# Shaping an antibody to a DUF952 protein

The target is a DUF952 domain-containing protein from Bacteroidota. Its binding site spans helices, strands and loops, mixing charged side chains with aromatic ones. The binder is an antibody Fv, the paired variable domains of a heavy and a light chain.

Target sequence: MIYHLISEAAWNKQIHERVLKVPSLEVEGFIHCCTQQQIEGVLSRYFKGQTDLLVLAIDEHKLEAELRLEKSTNDELFPHVYGAINKGAILSVNRVGKQN

Starting antibody: VH: EVQLQESGPSLVKPSQTLSLTCSVTGDSNTRISRSWIRKFPGNKLEYMGYIRYKGKTYYHPSLKSRISITRDTSKNQYYLQLNSVTTEDTATYYCARSGPGYWGQGTSVTVSS VL: DIVLTQSPATLSVTPGDSVSLSCRASQSVEIYLHWYQQKSHESPRLLIKYASNLVSGIPSRFSGSGSGTDFTLSINSVETEDFGMYFCQQSFEKLVTFGGGTKLEIK

Folding the sequences together gives this model.
Amino acid sequence: MIYHLISEAAWNKQIHERVLKVPSLEVEGFIHCCTQQQIEGVLSRYFKGQTDLLVLAIDEHKLEAELRLEKSTNDELFPHVYGAINKGAILSVNRVGKQN
Amino acid sequence: EVQLQESGPSLVKPSQTLSLTCSVTGDSNTRISRSWIRKFPGNKLEYMGYIRYKGKTYYHPSLKSRISITRDTSKNQYYLQLNSVTTEDTATYYCARSGPGYWGQGTSVTVSS
Amino acid sequence: DIVLTQSPATLSVTPGDSVSLSCRASQSVEIYLHWYQQKSHESPRLLIKYASNLVSGIPSRFSGSGSGTDFTLSINSVETEDFGMYFCQQSFEKLVTFGGGTKLEIK
């Protein structure tokens, strides 16, 4: 199970699309994801003070795009998805409360 | 340690083609997208374009008719070709990781007759 | 095109002062805003990625904040090694753009 954090506004713009795309896919070539253990770190480092965030739970076995574990922040391995995320791989969409 | 090094001519005549090479050492990850960025006299930065690991490119609209970004993954090298240069192309040229990341040392290019 | 406007253009300070540098985007870039430092005769160095994420090895006196259109780079207690140019970069769109820069100089 891997996770992607996204604003509700950005998710709603794509609610009817077959796939999820985010800016990093175009510019960097992949979508940044995290493990369950990494969620709190991502919230505090990347989304400090933001509200209306969603956590997407993604079944990596249903992904159509290639998944790789690669070094990123703090030399930790983070899941990177090298393509758009097919909506069929998204098992749940849950709201996150305010985070510091 | 990952290092990016630009190489090529420091002086190019107007109407010629500028060709630069970016050599990457210390990074075994061949899936990194690479960008070319230039800094003009006066410190203005322009993102010229990028190439993704599967070969897809994006070019700045003002350069699209005369720019080419290519690569040789076996050598871990990335190439910039800019055709029909003018004095307005005088700048320091950098290769960089696409998105936030490392930049090379830069190479100064003057376009002059 | 997303225009990034940095202010002030020049900031003159004494070592030990705390400062804030502004980057304002012409439209929302969400968290896809990054900060670089460039000293004379050096390449740009990434300080902050994705608005607030301090890069490993960068001194903790640097911090970033903001989202959407208004972003701030803060330096608590400026050191002599901090003088130079600071640029913001957005990667929200495929046409990546940079701010005009802020020069941090000794008073």

Numbering is sequential along each chain. Antibody residues are labelled heavy-chain or light-chain, and all others belong to the target. Every structure and outcome here is computed, and none is measured.

At the start, both chains meet the stretch from P23 to E28, which carries two glutamates. The heavy chain also reaches E66, R68, E70 and Y82, while the light chain covers R45, Y46 and F47. Each candidate is compared with the reference, the best design so far, and its mutations are kept only if it improves on that design.

## The heavy-chain loops and the P23 patch

If we introduce heavy-chain R52Y, Y58T and P100W, the prediction is much looser binding. The original residues contribute little direct contact: the arginine grazes L25, E26 and G29, the tyrosine has no steady partner, and the proline brushes E28. The mutant cannot be placed confidently on the target, so there are no new contacts to interpret. These residues may help shape the loops, or the tryptophan may be too large.

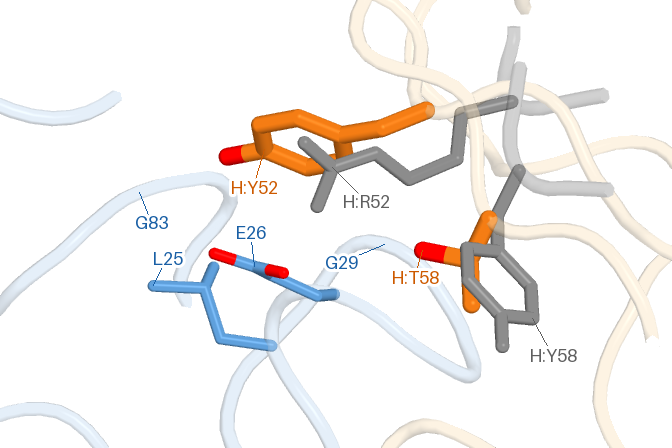
Heavy-chain R52Y and Y58T, with old side chains in gray, new ones in orange, and target L25, E26, G29 and G83 in blue. Only one of the repeated predictions is pictured each time, with dashes for its possible hydrogen bonds; the discussion ignores those that don't recur across predictions.

As a result of heavy-chain R31M, predicted affinity holds, and the reference is unchanged. This CDR-H1 arginine forms a salt bridge with E66 and rests against R68 and Y82. Methionine packs against all three, while heavy-chain N29 gains a hydrogen bond to R68. Removing the charge plausibly sacrifices attraction to E66 but relieves repulsion from the positive R68.

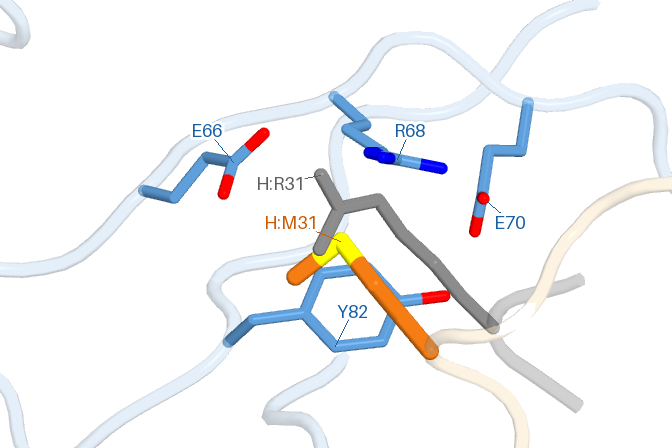
Heavy-chain R31M beside target E66, R68, E70 and Y82.

The predicted verdict on light-chain Y32F and F92V is strongly affinity-reducing. Both positions touch P23 before and after, although one loses its hydroxyl and the other its ring. Elsewhere, heavy-chain Y50 loses packing and a hydrogen bond with E26. Aromatic rings stack well on proline, so valine may be a poorer partner, but the two mutations cannot be judged separately.

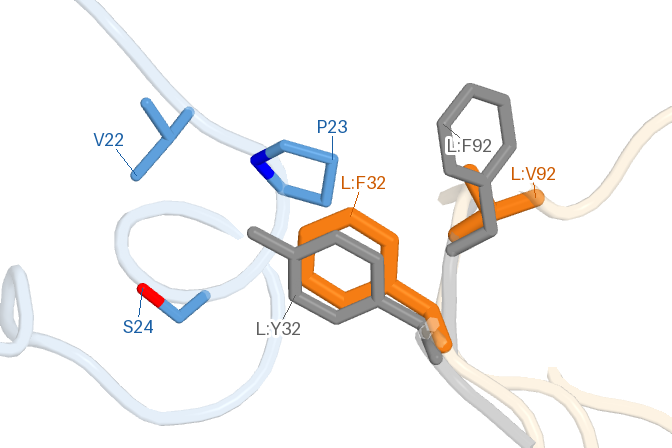
Light-chain Y32F and F92V near target V22, P23 and S24.

With heavy-chain Y50L and light-chain Y32N, the antibody is expected to bind less avidly. The heavy-chain tyrosine hydrogen-bonds to both the backbone and side chain of E26 and lies against E26 and V27. Leucine has no hydroxyl and keeps only the V27 contact. The light-chain asparagine still touches P23, though without a ring. Either loss could contribute.

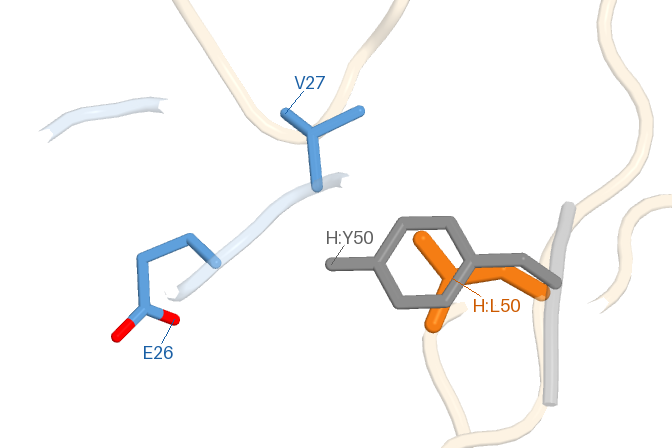
Heavy-chain Y50L with target E26 and V27.

In terms of predicted binding, heavy-chain R31K with light-chain Y32T and Y50K is far inferior to the reference. No reliable model of this complex emerges, so the cause is uncertain. The mutations replace the arginine beside E66, a ring on P23, and a CDR-L2 tyrosine that hydrogen-bonds to E28 and H32 while leaning on Y46. Lysine would probably struggle to reproduce that last combination.

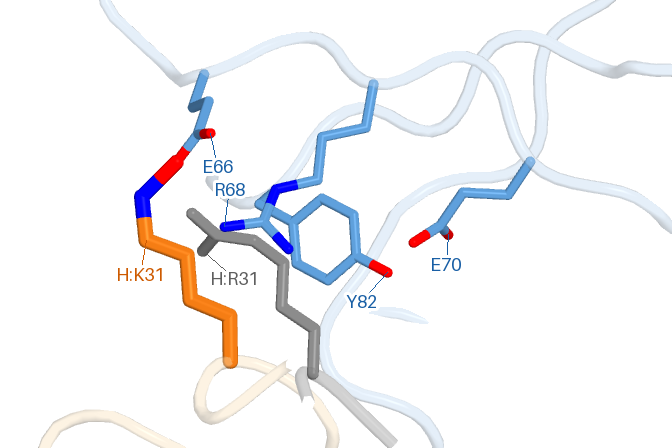
Heavy-chain R31K alongside target E66, R68, E70 and Y82.

## Around V27 and Y46

If we introduce light-chain I31M, S91T and E93P, we see much looser binding in the model. Methionine keeps the isoleucine's contact with F47. The other two positions, previously only skimming the target, now press against it: threonine on V27, and proline on P23, E26 and V27. Meanwhile, heavy-chain Y50 loses a hydrogen bond to E26 and heavy-chain Y53 leaves Y82. These exchanges do not readily explain so large a drop, though proline's rigid backbone might strain CDR-L3.

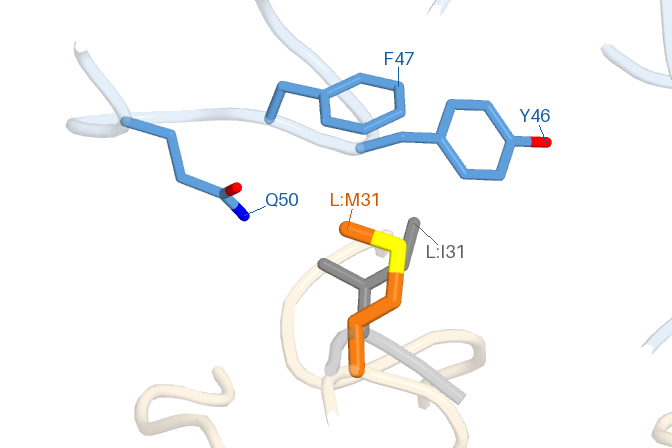
Light-chain I31M near target Y46, F47 and Q50.

As a result of heavy-chain S33N and light-chain N53A, predicted affinity increases, and this candidate becomes the reference. The heavy-chain serine engages only E28. Its replacement hydrogen-bonds to the backbone of E26 and V27, packs against V27 and E28, and makes a backbone-to-backbone bond with E28. Next door, heavy-chain I32 settles onto F30.

The light-chain alanine gives up hydrogen bonds to Y46 and T73, but stays against R45 and Y46 and bonds backbone to backbone with R45. Light-chain K49 now also meets Y46. A closer fit to the target's backbone may explain the gain, though neither mutation can claim it alone.

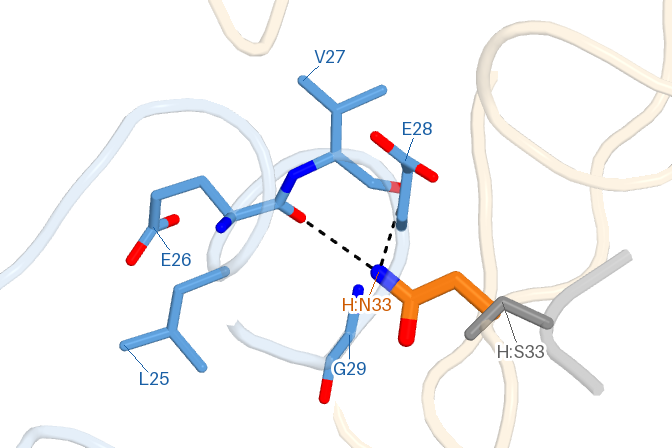
Heavy-chain S33N along target L25, E26, V27, E28 and G29.

Light-chain S52K is computed to be affinity-enhancing, and it joins the reference. The CDR-L2 serine hydrogen-bonds to the backbone of R45, whereas the longer lysine reaches the backbone of K48. Both target residues are positively charged, so the benefit probably comes from a well-placed hydrogen bond rather than charge pairing.

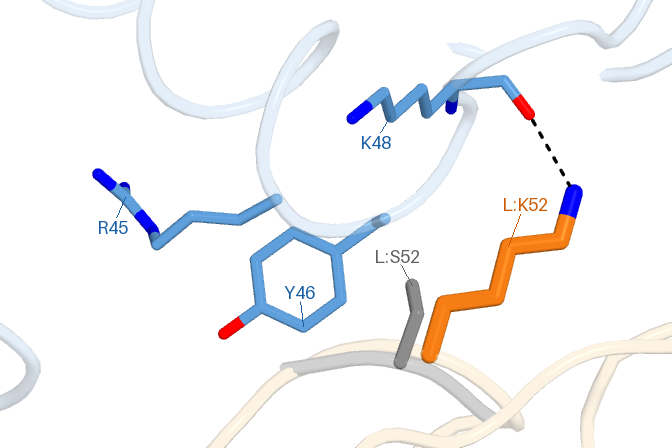
Light-chain S52K beside target R45, Y46 and K48.

With heavy-chain G99A and light-chain I31N and K52T, the antibody is expected to bind much as before, so none is kept. Alanine, like glycine, only brushes V27 and E28. Asparagine trades packing on F47 for a hydrogen bond to the Y46 backbone. Threonine moves the backbone bond from K48 to R45 while resting against K48. The mutations may each be neutral, or their effects may cancel.

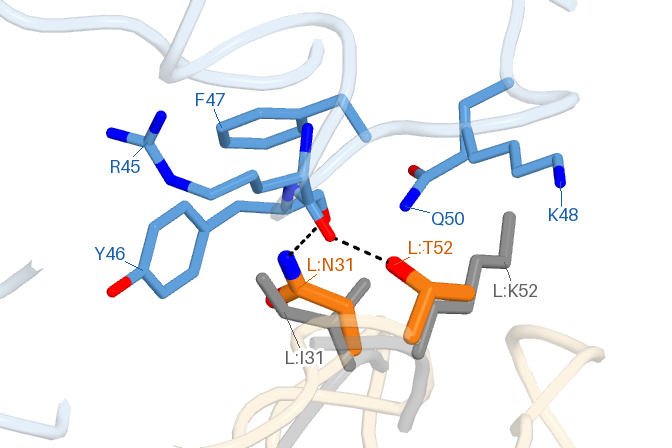
Light-chain K52T and I31N with target R45, Y46, F47, K48 and Q50.

## The E66 patch and the light-chain loops

For predicted binding, heavy-chain R31K with light-chain I31S and A53Q makes the antibody inferior to the reference. Lysine preserves both the E66 salt bridge and the positive charge near R68. The light chain changes more: serine loses touch with F47, and glutamine retains Y46 but gives up R45. Light-chain K49 and Y50 stop packing against Y46, and light-chain K52 loses its bond to K48, suggesting that this whole patch loosens.

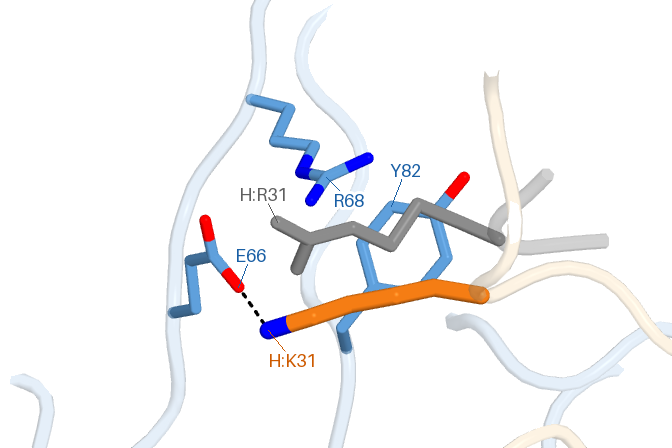
Heavy-chain R31K near target E66, R68 and Y82.

If we introduce light-chain Y32N and S91T, modelled binding becomes looser. The first position still touches P23 and the second V27, so the contacts offer no clear explanation. Asparagine may cover proline less well than a ring does, or threonine's extra methyl group may fit awkwardly.

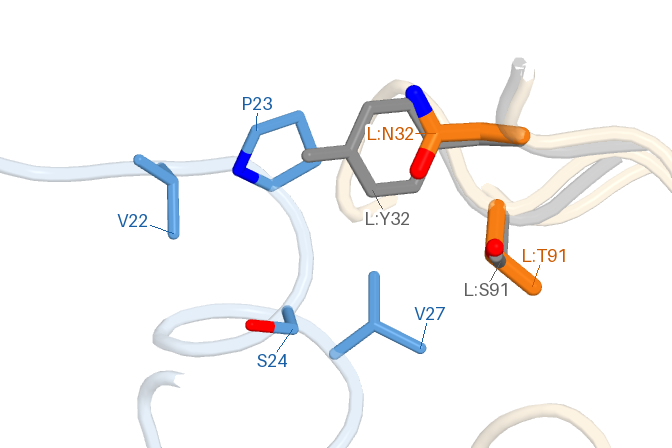
Light-chain Y32N and S91T beside target V22, P23, S24 and V27.

As a result of heavy-chain R31S with light-chain A53N and F92Q, predicted affinity falls sharply. Serine loses the E66 salt bridge but hydrogen-bonds to R68. Since methionine manages without that bridge, its loss alone is an unlikely cause. In the light chain, asparagine hydrogen-bonds to R45 and Y46 but lacks alanine's backbone-to-backbone link, and glutamine scarcely reaches P23, where phenylalanine packs. The damage may well be shared.

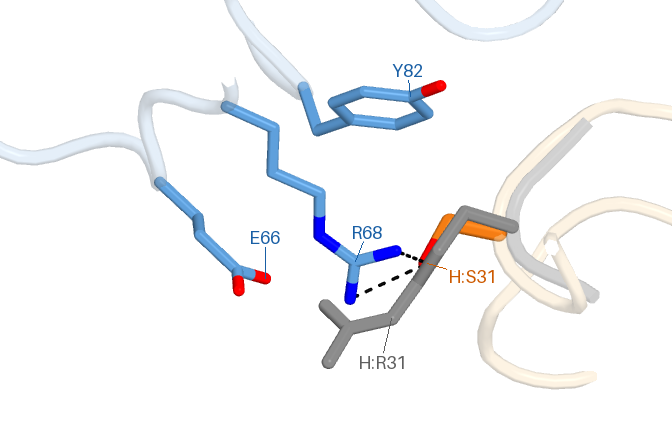
Heavy-chain R31S with target E66, R68 and Y82.

## The CDR-H3 loop

The computed effect of heavy-chain P100N is affinity-reducing. Proline only grazes E28, and asparagine finds no lasting partner. Across the interface, light-chain A53 loses its backbone bond with R45. Because proline restricts backbone motion, it may hold this short loop in a shape that helps seat both chains.

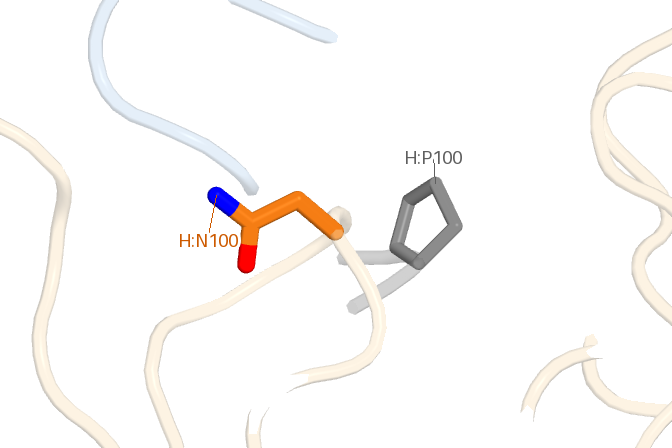
Heavy-chain P100N, with the old antibody laid onto the new pose and no target residue close enough to draw.

With heavy-chain G99A alone, the model suggests that the antibody binds less avidly. Both residues make only glancing contact with V27 and E28, and heavy-chain Y50 even regains a hydrogen bond to E26, so contacts do not account for the decline. Glycine can adopt backbone angles that are difficult for alanine, which this loop may need.

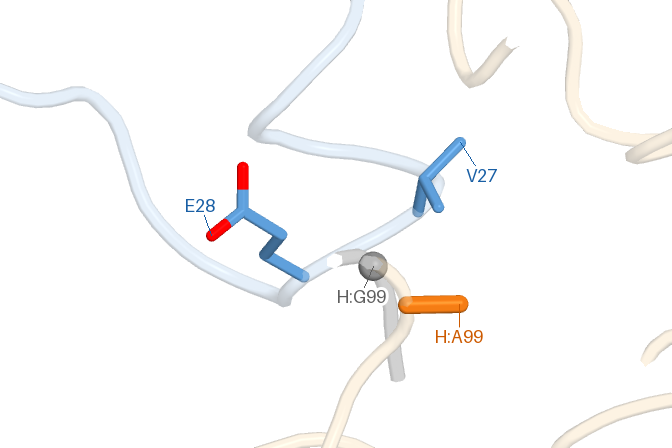
Heavy-chain G99A near target V27 and E28.

## The stretch from R45 to K48

In terms of predicted binding, light-chain I31N, K52T and F92Y make the antibody superior to the reference, and all three carry forward. Asparagine again exchanges F47 packing for a bond to the Y46 backbone. Threonine replaces lysine's bond to K48 with one to the R45 backbone, and packs against K48. Tyrosine keeps an aromatic ring on P23.

The first two mutations break even when combined with heavy-chain G99A, which is unfavorable alone. That hints that the pair helps, although the tyrosine's share remains unknown.

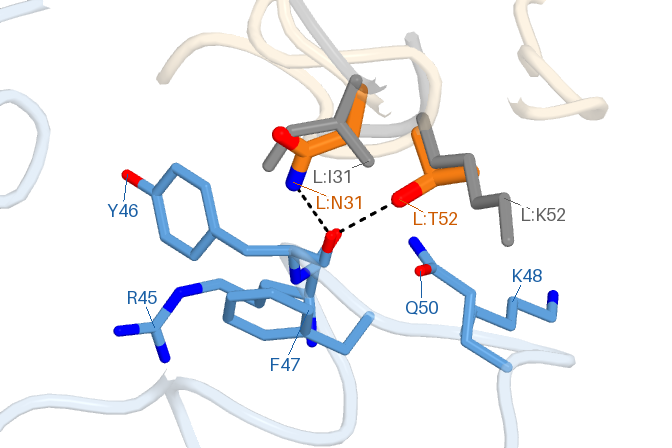
Light-chain K52T and I31N alongside target R45, Y46, F47, K48 and Q50.

If we introduce light-chain N31M, T52S and A53N, the predicted result is far looser binding. Methionine rests on F47 instead of bonding to the Y46 backbone. Serine keeps the R45 bond but loses K48 packing. Asparagine hydrogen-bonds to Y46 without alanine's backbone link to R45, and light-chain K49 no longer packs against Y46. Together, these changes suggest that bonds to the backbone matter here.

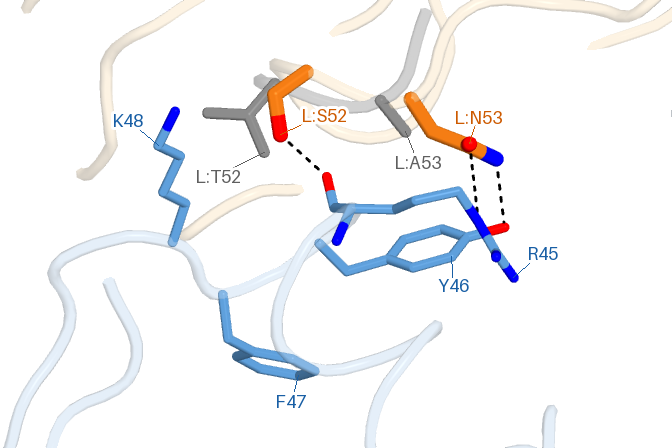
Light-chain A53N and T52S near target R45, Y46, F47 and K48.

## The surroundings of E28

As a result of heavy-chain S98N, computed affinity holds about level, and the reference stays. Serine only skims V27 and E28, while asparagine hydrogen-bonds to the V27 backbone. However, heavy-chain N33 loses its V27 packing and E28 backbone bond, and heavy-chain I32 leaves F30. The two asparagines may be competing for the same short segment.

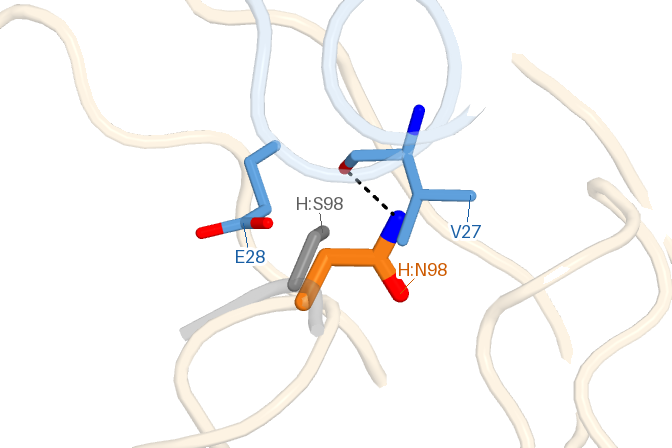
Heavy-chain S98N beside target V27 and E28.

The prediction marks heavy-chain I32E with light-chain Y50I as affinity-reducing. Glutamate keeps the F30 contact and adds one with E28, bringing two negative charges together. The light-chain isoleucine still leans on Y46 but cannot make tyrosine's hydrogen bonds to E28 and H32. Heavy-chain P100 also loses packing with E28. Repulsion and lost bonds are both plausible causes.

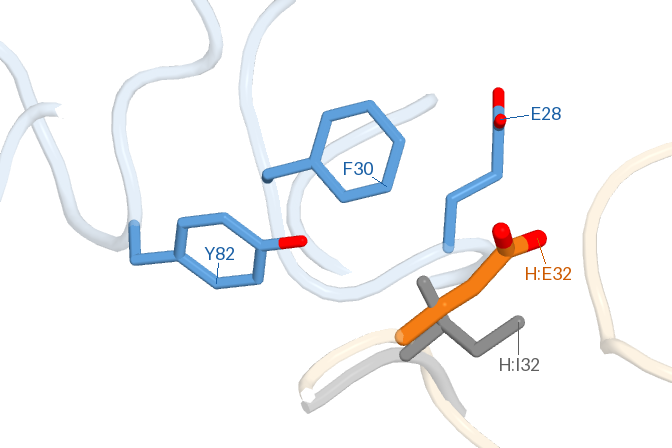
Heavy-chain I32E with target E28, F30 and Y82.

## The interface as a whole

The best design carries heavy-chain S33N and light-chain I31N, S52T, N53A and F92Y. It is predicted to bind far better than the starting antibody, with a confidently modelled interface.

Final antibody: VH: EVQLQESGPSLVKPSQTLSLTCSVTGDSNTRINRSWIRKFPGNKLEYMGYIRYKGKTYYHPSLKSRISITRDTSKNQYYLQLNSVTTEDTATYYCARSGPGYWGQGTSVTVSS VL: DIVLTQSPATLSVTPGDSVSLSCRASQSVENYLHWYQQKSHESPRLLIKYATALVSGIPSRFSGSGSGTDFTLSINSVETEDFGMYFCQQSYEKLVTFGGGTKLEIK

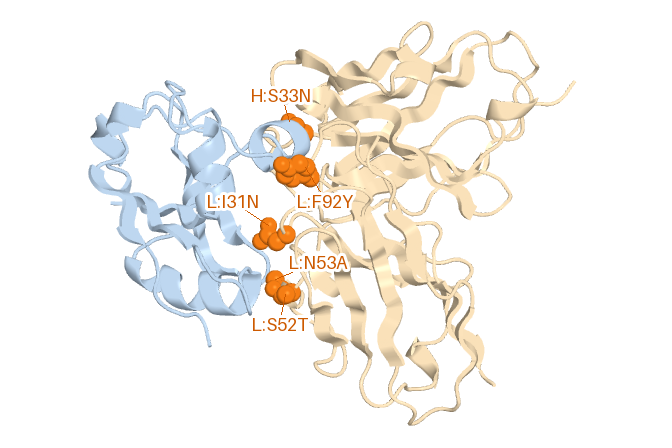
The whole final complex, with the target in pale blue, the antibody in pale orange, and side chains that differ from the start as orange spheres.

The predictions favor compact residues that hydrogen-bond to two stretches of target backbone. Asparagine at heavy-chain 33 follows E26 to E28. Around R45 and Y46, the preferred light-chain combination is asparagine at 31, threonine at 52 and alanine at 53, though lysine also improves on serine at light-chain 52. Most of this evidence comes from grouped mutations, so it supports the combinations more firmly than any one member.

Around the glutamates, the favored design keeps hydrogen-bond donors: heavy-chain Y50 for E26, and light-chain Y50 for E28 and H32. Heavy-chain R97, which is never varied, adds a salt bridge to E28. At P23, the predictions favor aromatic rings at light-chain 32 and 92. Heavy-chain 31 accepts a long side chain with or without charge, as arginine and methionine fare alike.

The predictions argue against replacing heavy-chain G99 or P100, despite their modest contact with the target. More tentatively, they discourage removing the interface tyrosines, enlarging light-chain A53, or placing a negative charge beside E28.